Interviewer: The starting design is a 70-residue minibinder against the Lon N-terminal domain-containing protein from Bacteria candidate phyla.

The target is: MSSPRPTLILPIFPLPDVTFFPHTLLPLHVFEARYRAMVVDALARDRRLAVVRLRPGFEAAYAGKPAVRDVAGAGEIVSWERLANGRYNILLKGEWRVRLGRERPSDTLYRLVEAHRLEDAPPAADAAPVLARIRAACARLLAALGRPADLLDTALADGQAPGVVADRIAAAVVPDADLRQALLETLEVDRRLARLADALDALVRELSGGRG

The binder is: MVKTLREAMKKDPEDKKIAKRLYKLMFKYFKKVVKEEGEDKEFIQALLGAAAAVGEDITEEELKKKLKED

How does it sit?

Designer: Its short N-terminal strand pairs with the target's backbone at His29. Its second helix lies across the target's strands, around Leu25, Pro27 and Leu91, while its third reaches target Thr154 and Arg168. All structures and outcomes here are predictions, with nothing measured. Each design is compared with the best so far, the baseline.

Interviewer: What does p.Leu22Trp do, in the binder's second helix?

Designer: The modelled interface deteriorates sharply. Leucine fits against target Pro27, Leu28 and Asn89, whereas the tryptophan design cannot be placed reliably. The double ring is probably too large for that space.

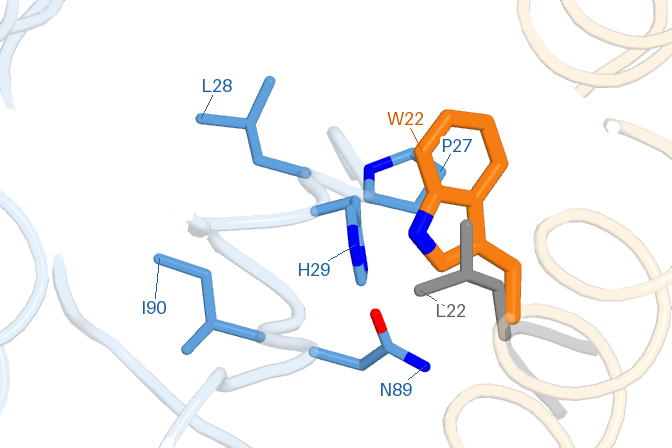
Binder p.Leu22Trp, old side chain gray and new orange, with target residues including Pro27, Leu28 and Asn89 in blue. The close-ups each come from a single predicted structure, whose polar contacts are dashed; only those that persist from model to model count as bonds in the text.

Interviewer: And p.Leu25Arg, a turn further along?

Designer: It makes the modelled interface deteriorate severely. The binder's leucine covers target Ser79, Trp80, Asn89, Ile90 and Leu91. With arginine, no dependable arrangement emerges, perhaps because burying a charge there is costly.

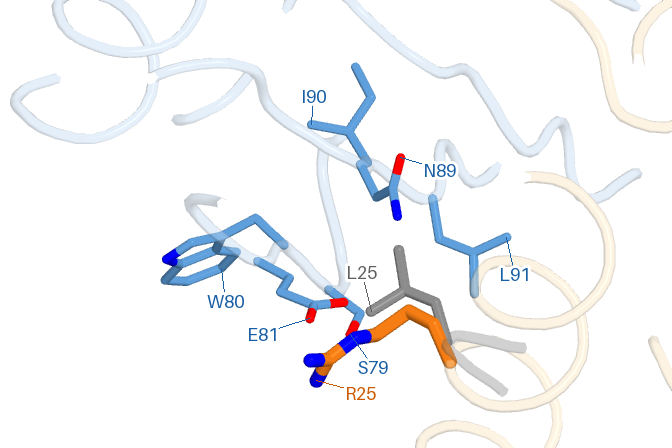
Binder p.Leu25Arg beside target Ser79, Trp80 and Leu91.

Interviewer: What about p.Met1Tyr and p.Val2Met at the N-terminus, with p.Ile18Pro in the second helix?

Designer: The modelled interface deteriorates, and the binder shifts. Tyr1 lacks methionine's backbone hydrogen bond to target Glu32, Met2 loses valine's contacts with target Phe13, Leu15 and Leu28, and Pro18 gives up target His29. Proline may disturb the helix, but the mutations' effects cannot be separated.

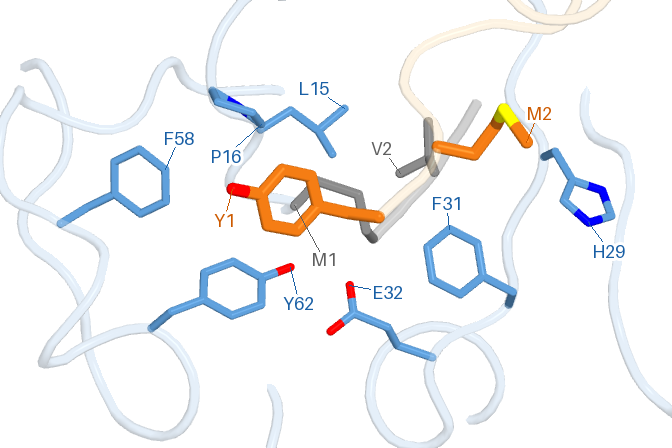
Binder p.Met1Tyr and p.Val2Met among target Pro16, His29, Phe31 and Tyr62.

Interviewer: How does p.Arg21Pro fare, in the second helix?

Designer: Here the modelled interface deteriorates. Arginine forms a salt bridge with target Glu81 and leans on Leu83, while proline only grazes target Asn89. Proline also lacks the backbone hydrogen a helix uses, so the cost may be structural.

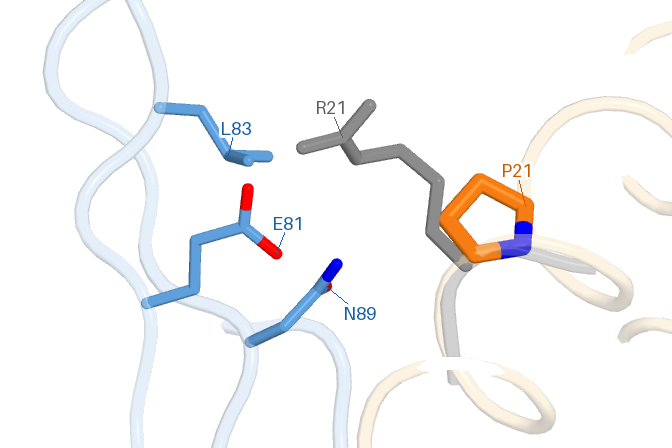
Binder p.Arg21Pro with target Glu81, Leu83 and Asn89.

Interviewer: And p.Arg21Tyr at the same position?

Designer: The deterioration in the modelled interface is large. Where arginine reaches target Glu81 and Leu83, a rigid ring may not fit, though there is no trustworthy placement to inspect. The starting design remains the baseline.

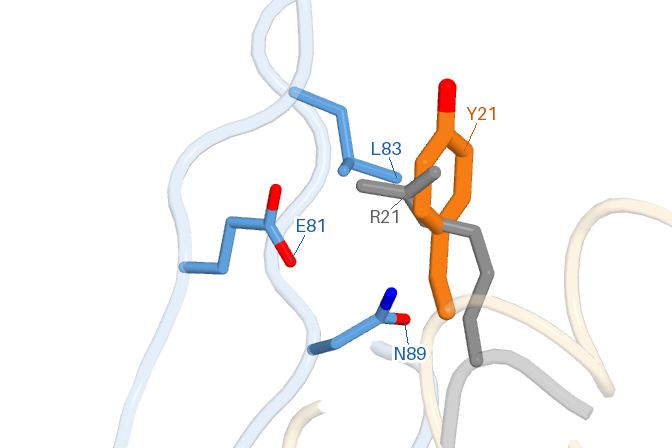
Binder p.Arg21Tyr with target Glu81, Leu83 and Asn89.

Interviewer: What happens with p.Glu42Tyr, in the third helix?

Designer: The modelled interface improves, making this the baseline. Glutamate's salt bridge to target Arg168 goes, but tyrosine still rests against that residue and adds target Thr154 and Ala155. Broader packing seems to outweigh the charge pair. Binder Glu60 also no longer sits near the like-charged target Asp150.

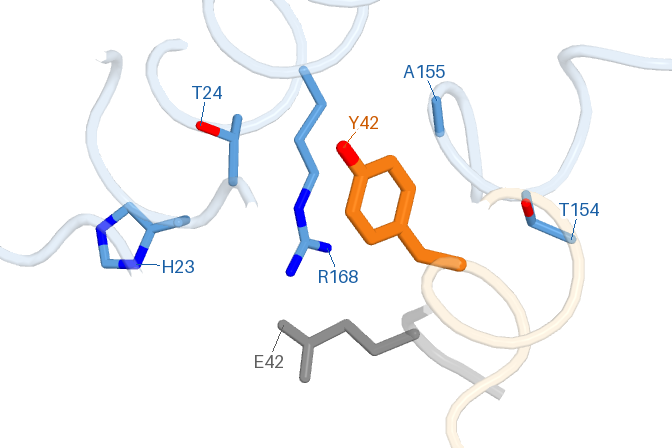
Binder p.Glu42Tyr near target Thr154, Ala155 and Arg168.

Interviewer: And p.Phe30Ile, in the second helix?

Designer: This improves the modelled interface and is carried forward. Both side chains touch target Leu25, so the contacts do not explain the gain.

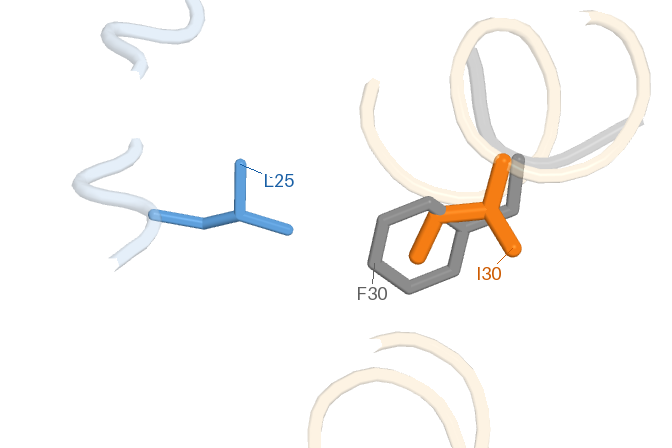
Binder p.Phe30Ile beside target Leu25.

Interviewer: Suppose p.Leu25Ile comes with p.Tyr42Phe?

Designer: The modelled interface holds about level, so neither is kept. Binder Ile25 retains leucine's contacts and adds target Glu81, Leu91 and a backbone hydrogen bond to Ser79. Phe42, like tyrosine, meets target Ala155 and Arg168, and also touches Thr154. Both swaps preserve the side chain's general character, which may explain the tolerance.

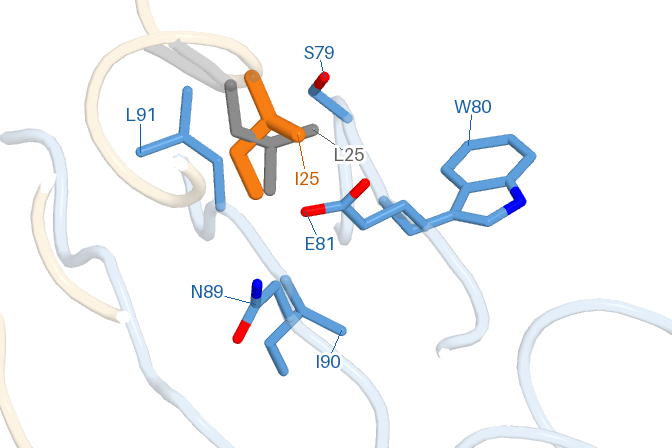
Binder p.Leu25Ile among target Ser79, Trp80, Glu81 and Leu91.

Interviewer: What about p.Lys11Gly in a loop, with p.Phe43Leu in the third helix?

Designer: Together they improve the modelled interface, and both join the baseline. Position 11 has no stable contact either way. Leu43 keeps phenylalanine's contact with target Leu25 but drops Lys93. Next door, binder Tyr42 trades target Ala155 for Thr24 and a hydrogen bond to the backbone of target Leu25. Binder Gln45 switches its hydrogen bond from the backbone of target Asp150 to that of Ala155. The smaller leucine may let the helix settle differently, but neither mutation is tested alone.

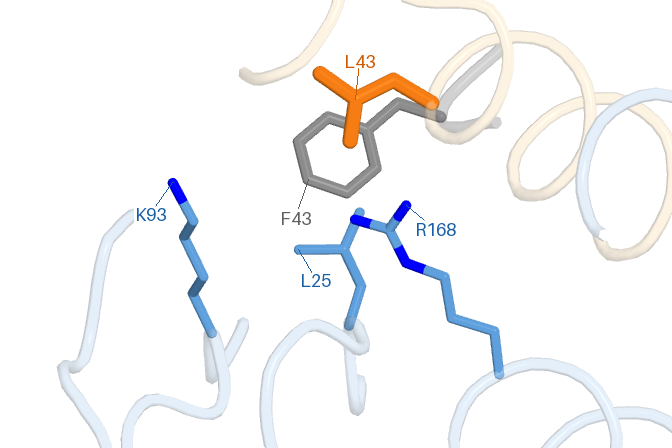
Binder p.Phe43Leu with target Leu25, Lys93 and Arg168.

Interviewer: How about p.Thr4Phe, in the binder's strand?

Designer: The modelled interface deteriorates. Threonine brushes target Val18, Pro27 and Leu28, while phenylalanine finds no lasting partner. Binder Met1 exchanges target Pro16 and Tyr62 for Pro27, and Val2 loses target Phe13, suggesting that the ring unsettles the strand.

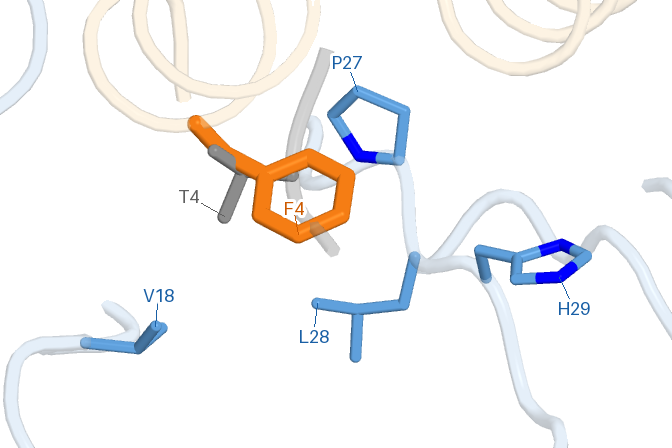
Binder p.Thr4Phe near target Val18, Pro27 and Leu28.

Interviewer: And p.Val2Glu, in the same strand?

Designer: That leaves the modelled interface essentially unchanged, and valine stays. Glutamate gives up target Leu15, Leu28 and His29 but hydrogen-bonds to the backbone of target Phe31 and Glu32. Those bonds may offset the lost packing and the nearby negative charge of Glu32.

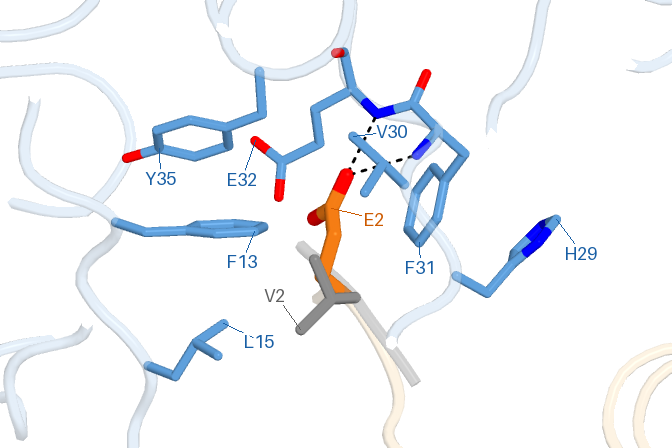
Binder p.Val2Glu among target Phe13, Val30, Phe31 and Glu32.

Interviewer: What does p.Lys41Ile do, in the third helix?

Designer: The modelled interface deteriorates greatly. Lysine lies against target Thr154 and makes a backbone hydrogen bond to it, whereas isoleucine meets target Arg168. The binder shifts, and its Tyr42 and Leu43 both lose their links to target Leu25. A short, branched side chain may seat this helix poorly.

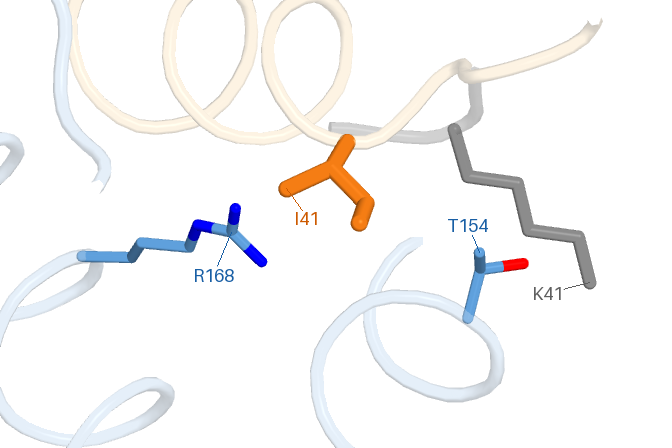
Binder p.Lys41Ile with target Thr154 and Arg168.

Interviewer: And p.Tyr29Arg in the second helix, with p.Ala52Tyr in the third?

Designer: There is little change in the modelled interface, and neither is adopted. Arg29 keeps tyrosine's contacts with target Val78 and Leu91, plausibly through its long hydrocarbon stem. Ala52 only skims target Arg147, while Tyr52 lies against Arg147, Pro148 and Leu151. Binder Met26, however, loses target Pro27.

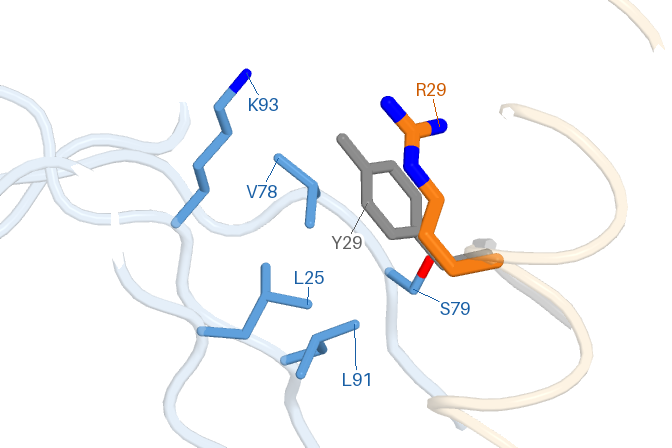
Binder p.Tyr29Arg beside target Val78 and Leu91.

Interviewer: What about reversing a charge with p.Arg21Glu?

Designer: The modelled interface stays much the same, so arginine remains. Glutamate replaces the contacts with target Glu81 and Leu83 by a hydrogen bond to Asn89. The salt bridge therefore looks dispensable, and the trouble with proline and tyrosine more likely reflects their shapes.

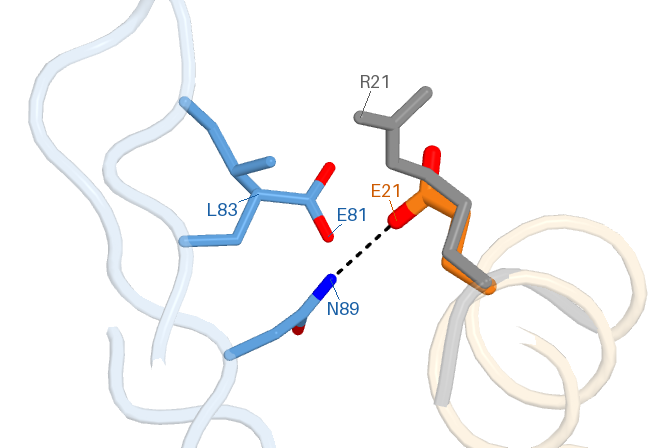
Binder p.Arg21Glu with target Glu81, Leu83 and Asn89.

Interviewer: How does p.Tyr23Leu, in the second helix, fare with p.Tyr42Glu?

Designer: With this pair, the modelled interface deteriorates sharply. Neither residue at position 23 engages the target consistently. Glu42 regains the salt bridge to target Arg168 but loses tyrosine's contact with target Thr24 and its bond to the target's Leu25 backbone. The earlier single mutation points to position 42, although Leu23 could affect the binder's fold.

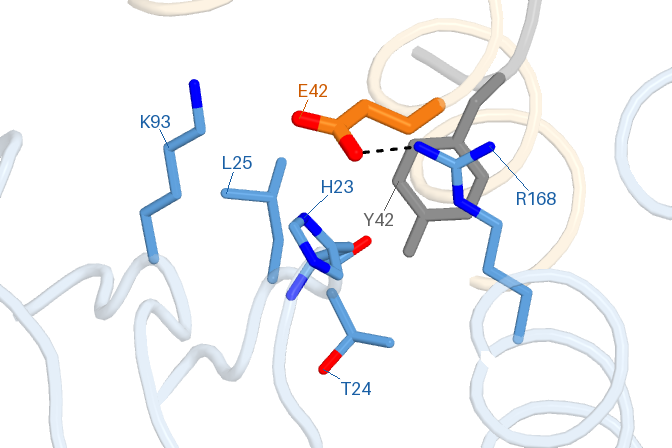
Binder p.Tyr42Glu near target Thr24, Leu25 and Arg168.

Interviewer: And p.Tyr29Leu on its own?

Designer: The modelled interface deteriorates. Leucine keeps target Leu91 but exchanges Val78 for Ser79, and binder Ile30 and Leu43 both come away from target Leu25. Since tyrosine and arginine each reach Val78, length may matter here.

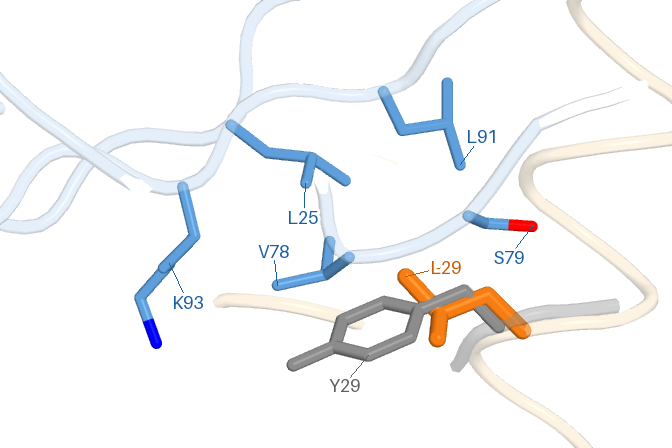
Binder p.Tyr29Leu among target Leu25, Val78, Ser79 and Leu91.

Interviewer: What about p.Val2Ala, with p.Met9Ala in the first helix and p.Lys24Glu in the second?

Designer: The modelled interface improves, and all three are kept. Ala2 retains target Phe13 and Val30 while releasing Leu15, Leu28 and His29. Binder Thr4 now rests on target Leu28, and binder Leu5 gains a backbone-to-backbone hydrogen bond with target Pro27. Positions 9 and 24 have no persistent target contacts before or after. Alanine may let the strand pair further, but no single mutation can take the credit.

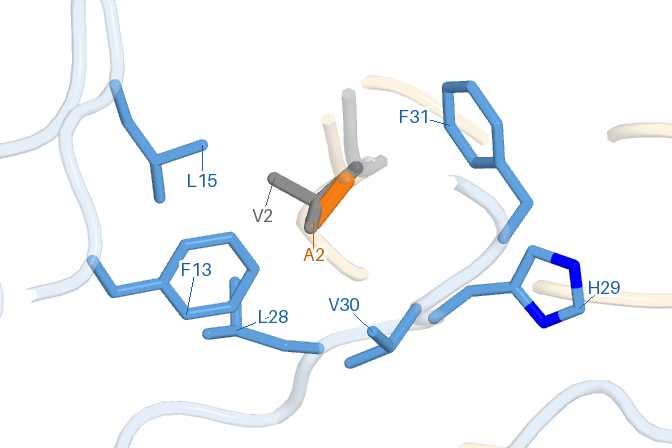
Binder p.Val2Ala near target Phe13, Leu28 and Val30.

Interviewer: Which design is best overall?

Designer: The one combining p.Val2Ala, p.Met9Ala, p.Lys11Gly, p.Lys24Glu, p.Phe30Ile, p.Glu42Tyr and p.Phe43Leu. Its modelled interface improves greatly over the start and is predicted with confidence.

Its sequence is: MAKTLREAAKGDPEDKKIAKRLYELMFKYIKKVVKEEGEDKYLIQALLGAAAAVGEDITEEELKKKLKED

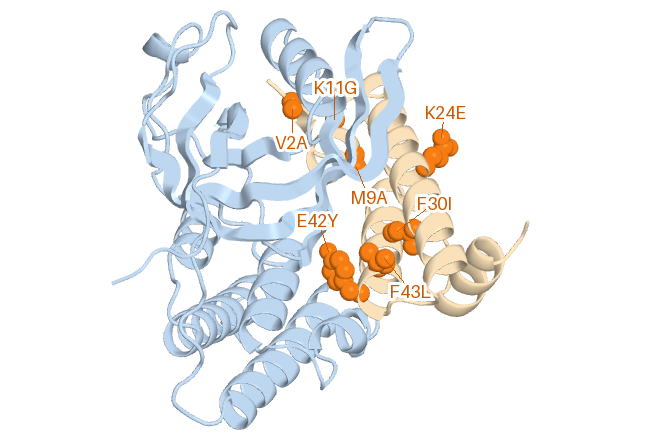
The whole final complex, with the target pale blue, the binder pale orange and side chains that differ from the start as orange spheres.

Interviewer: So what does this target want from a binder?

Designer: The predictions favor an N-terminal segment whose backbone pairs with target Pro27, His29 and Phe31. Binder position 2 accepts alanine, valine or glutamate, while position 4 prefers threonine to bulky phenylalanine.

Across the target's strands, they favor the binder's aliphatic Leu22, Leu25, Met26 and Ile30, with a long side chain at 29 reaching target Val78. Binder position 21 accepts flexible side chains of either charge.

In the third helix, they favor Lys41 against target Thr154, an aromatic residue at 42 against target Arg168, and Leu43 on target Leu25. Tyrosine at 42 can also bond to the target's backbone.

The binder choices they disfavor are tryptophan at 22, arginine at 25, proline or tyrosine at 21, leucine at 29, isoleucine at 41 and glutamate at 42, despite its salt bridge.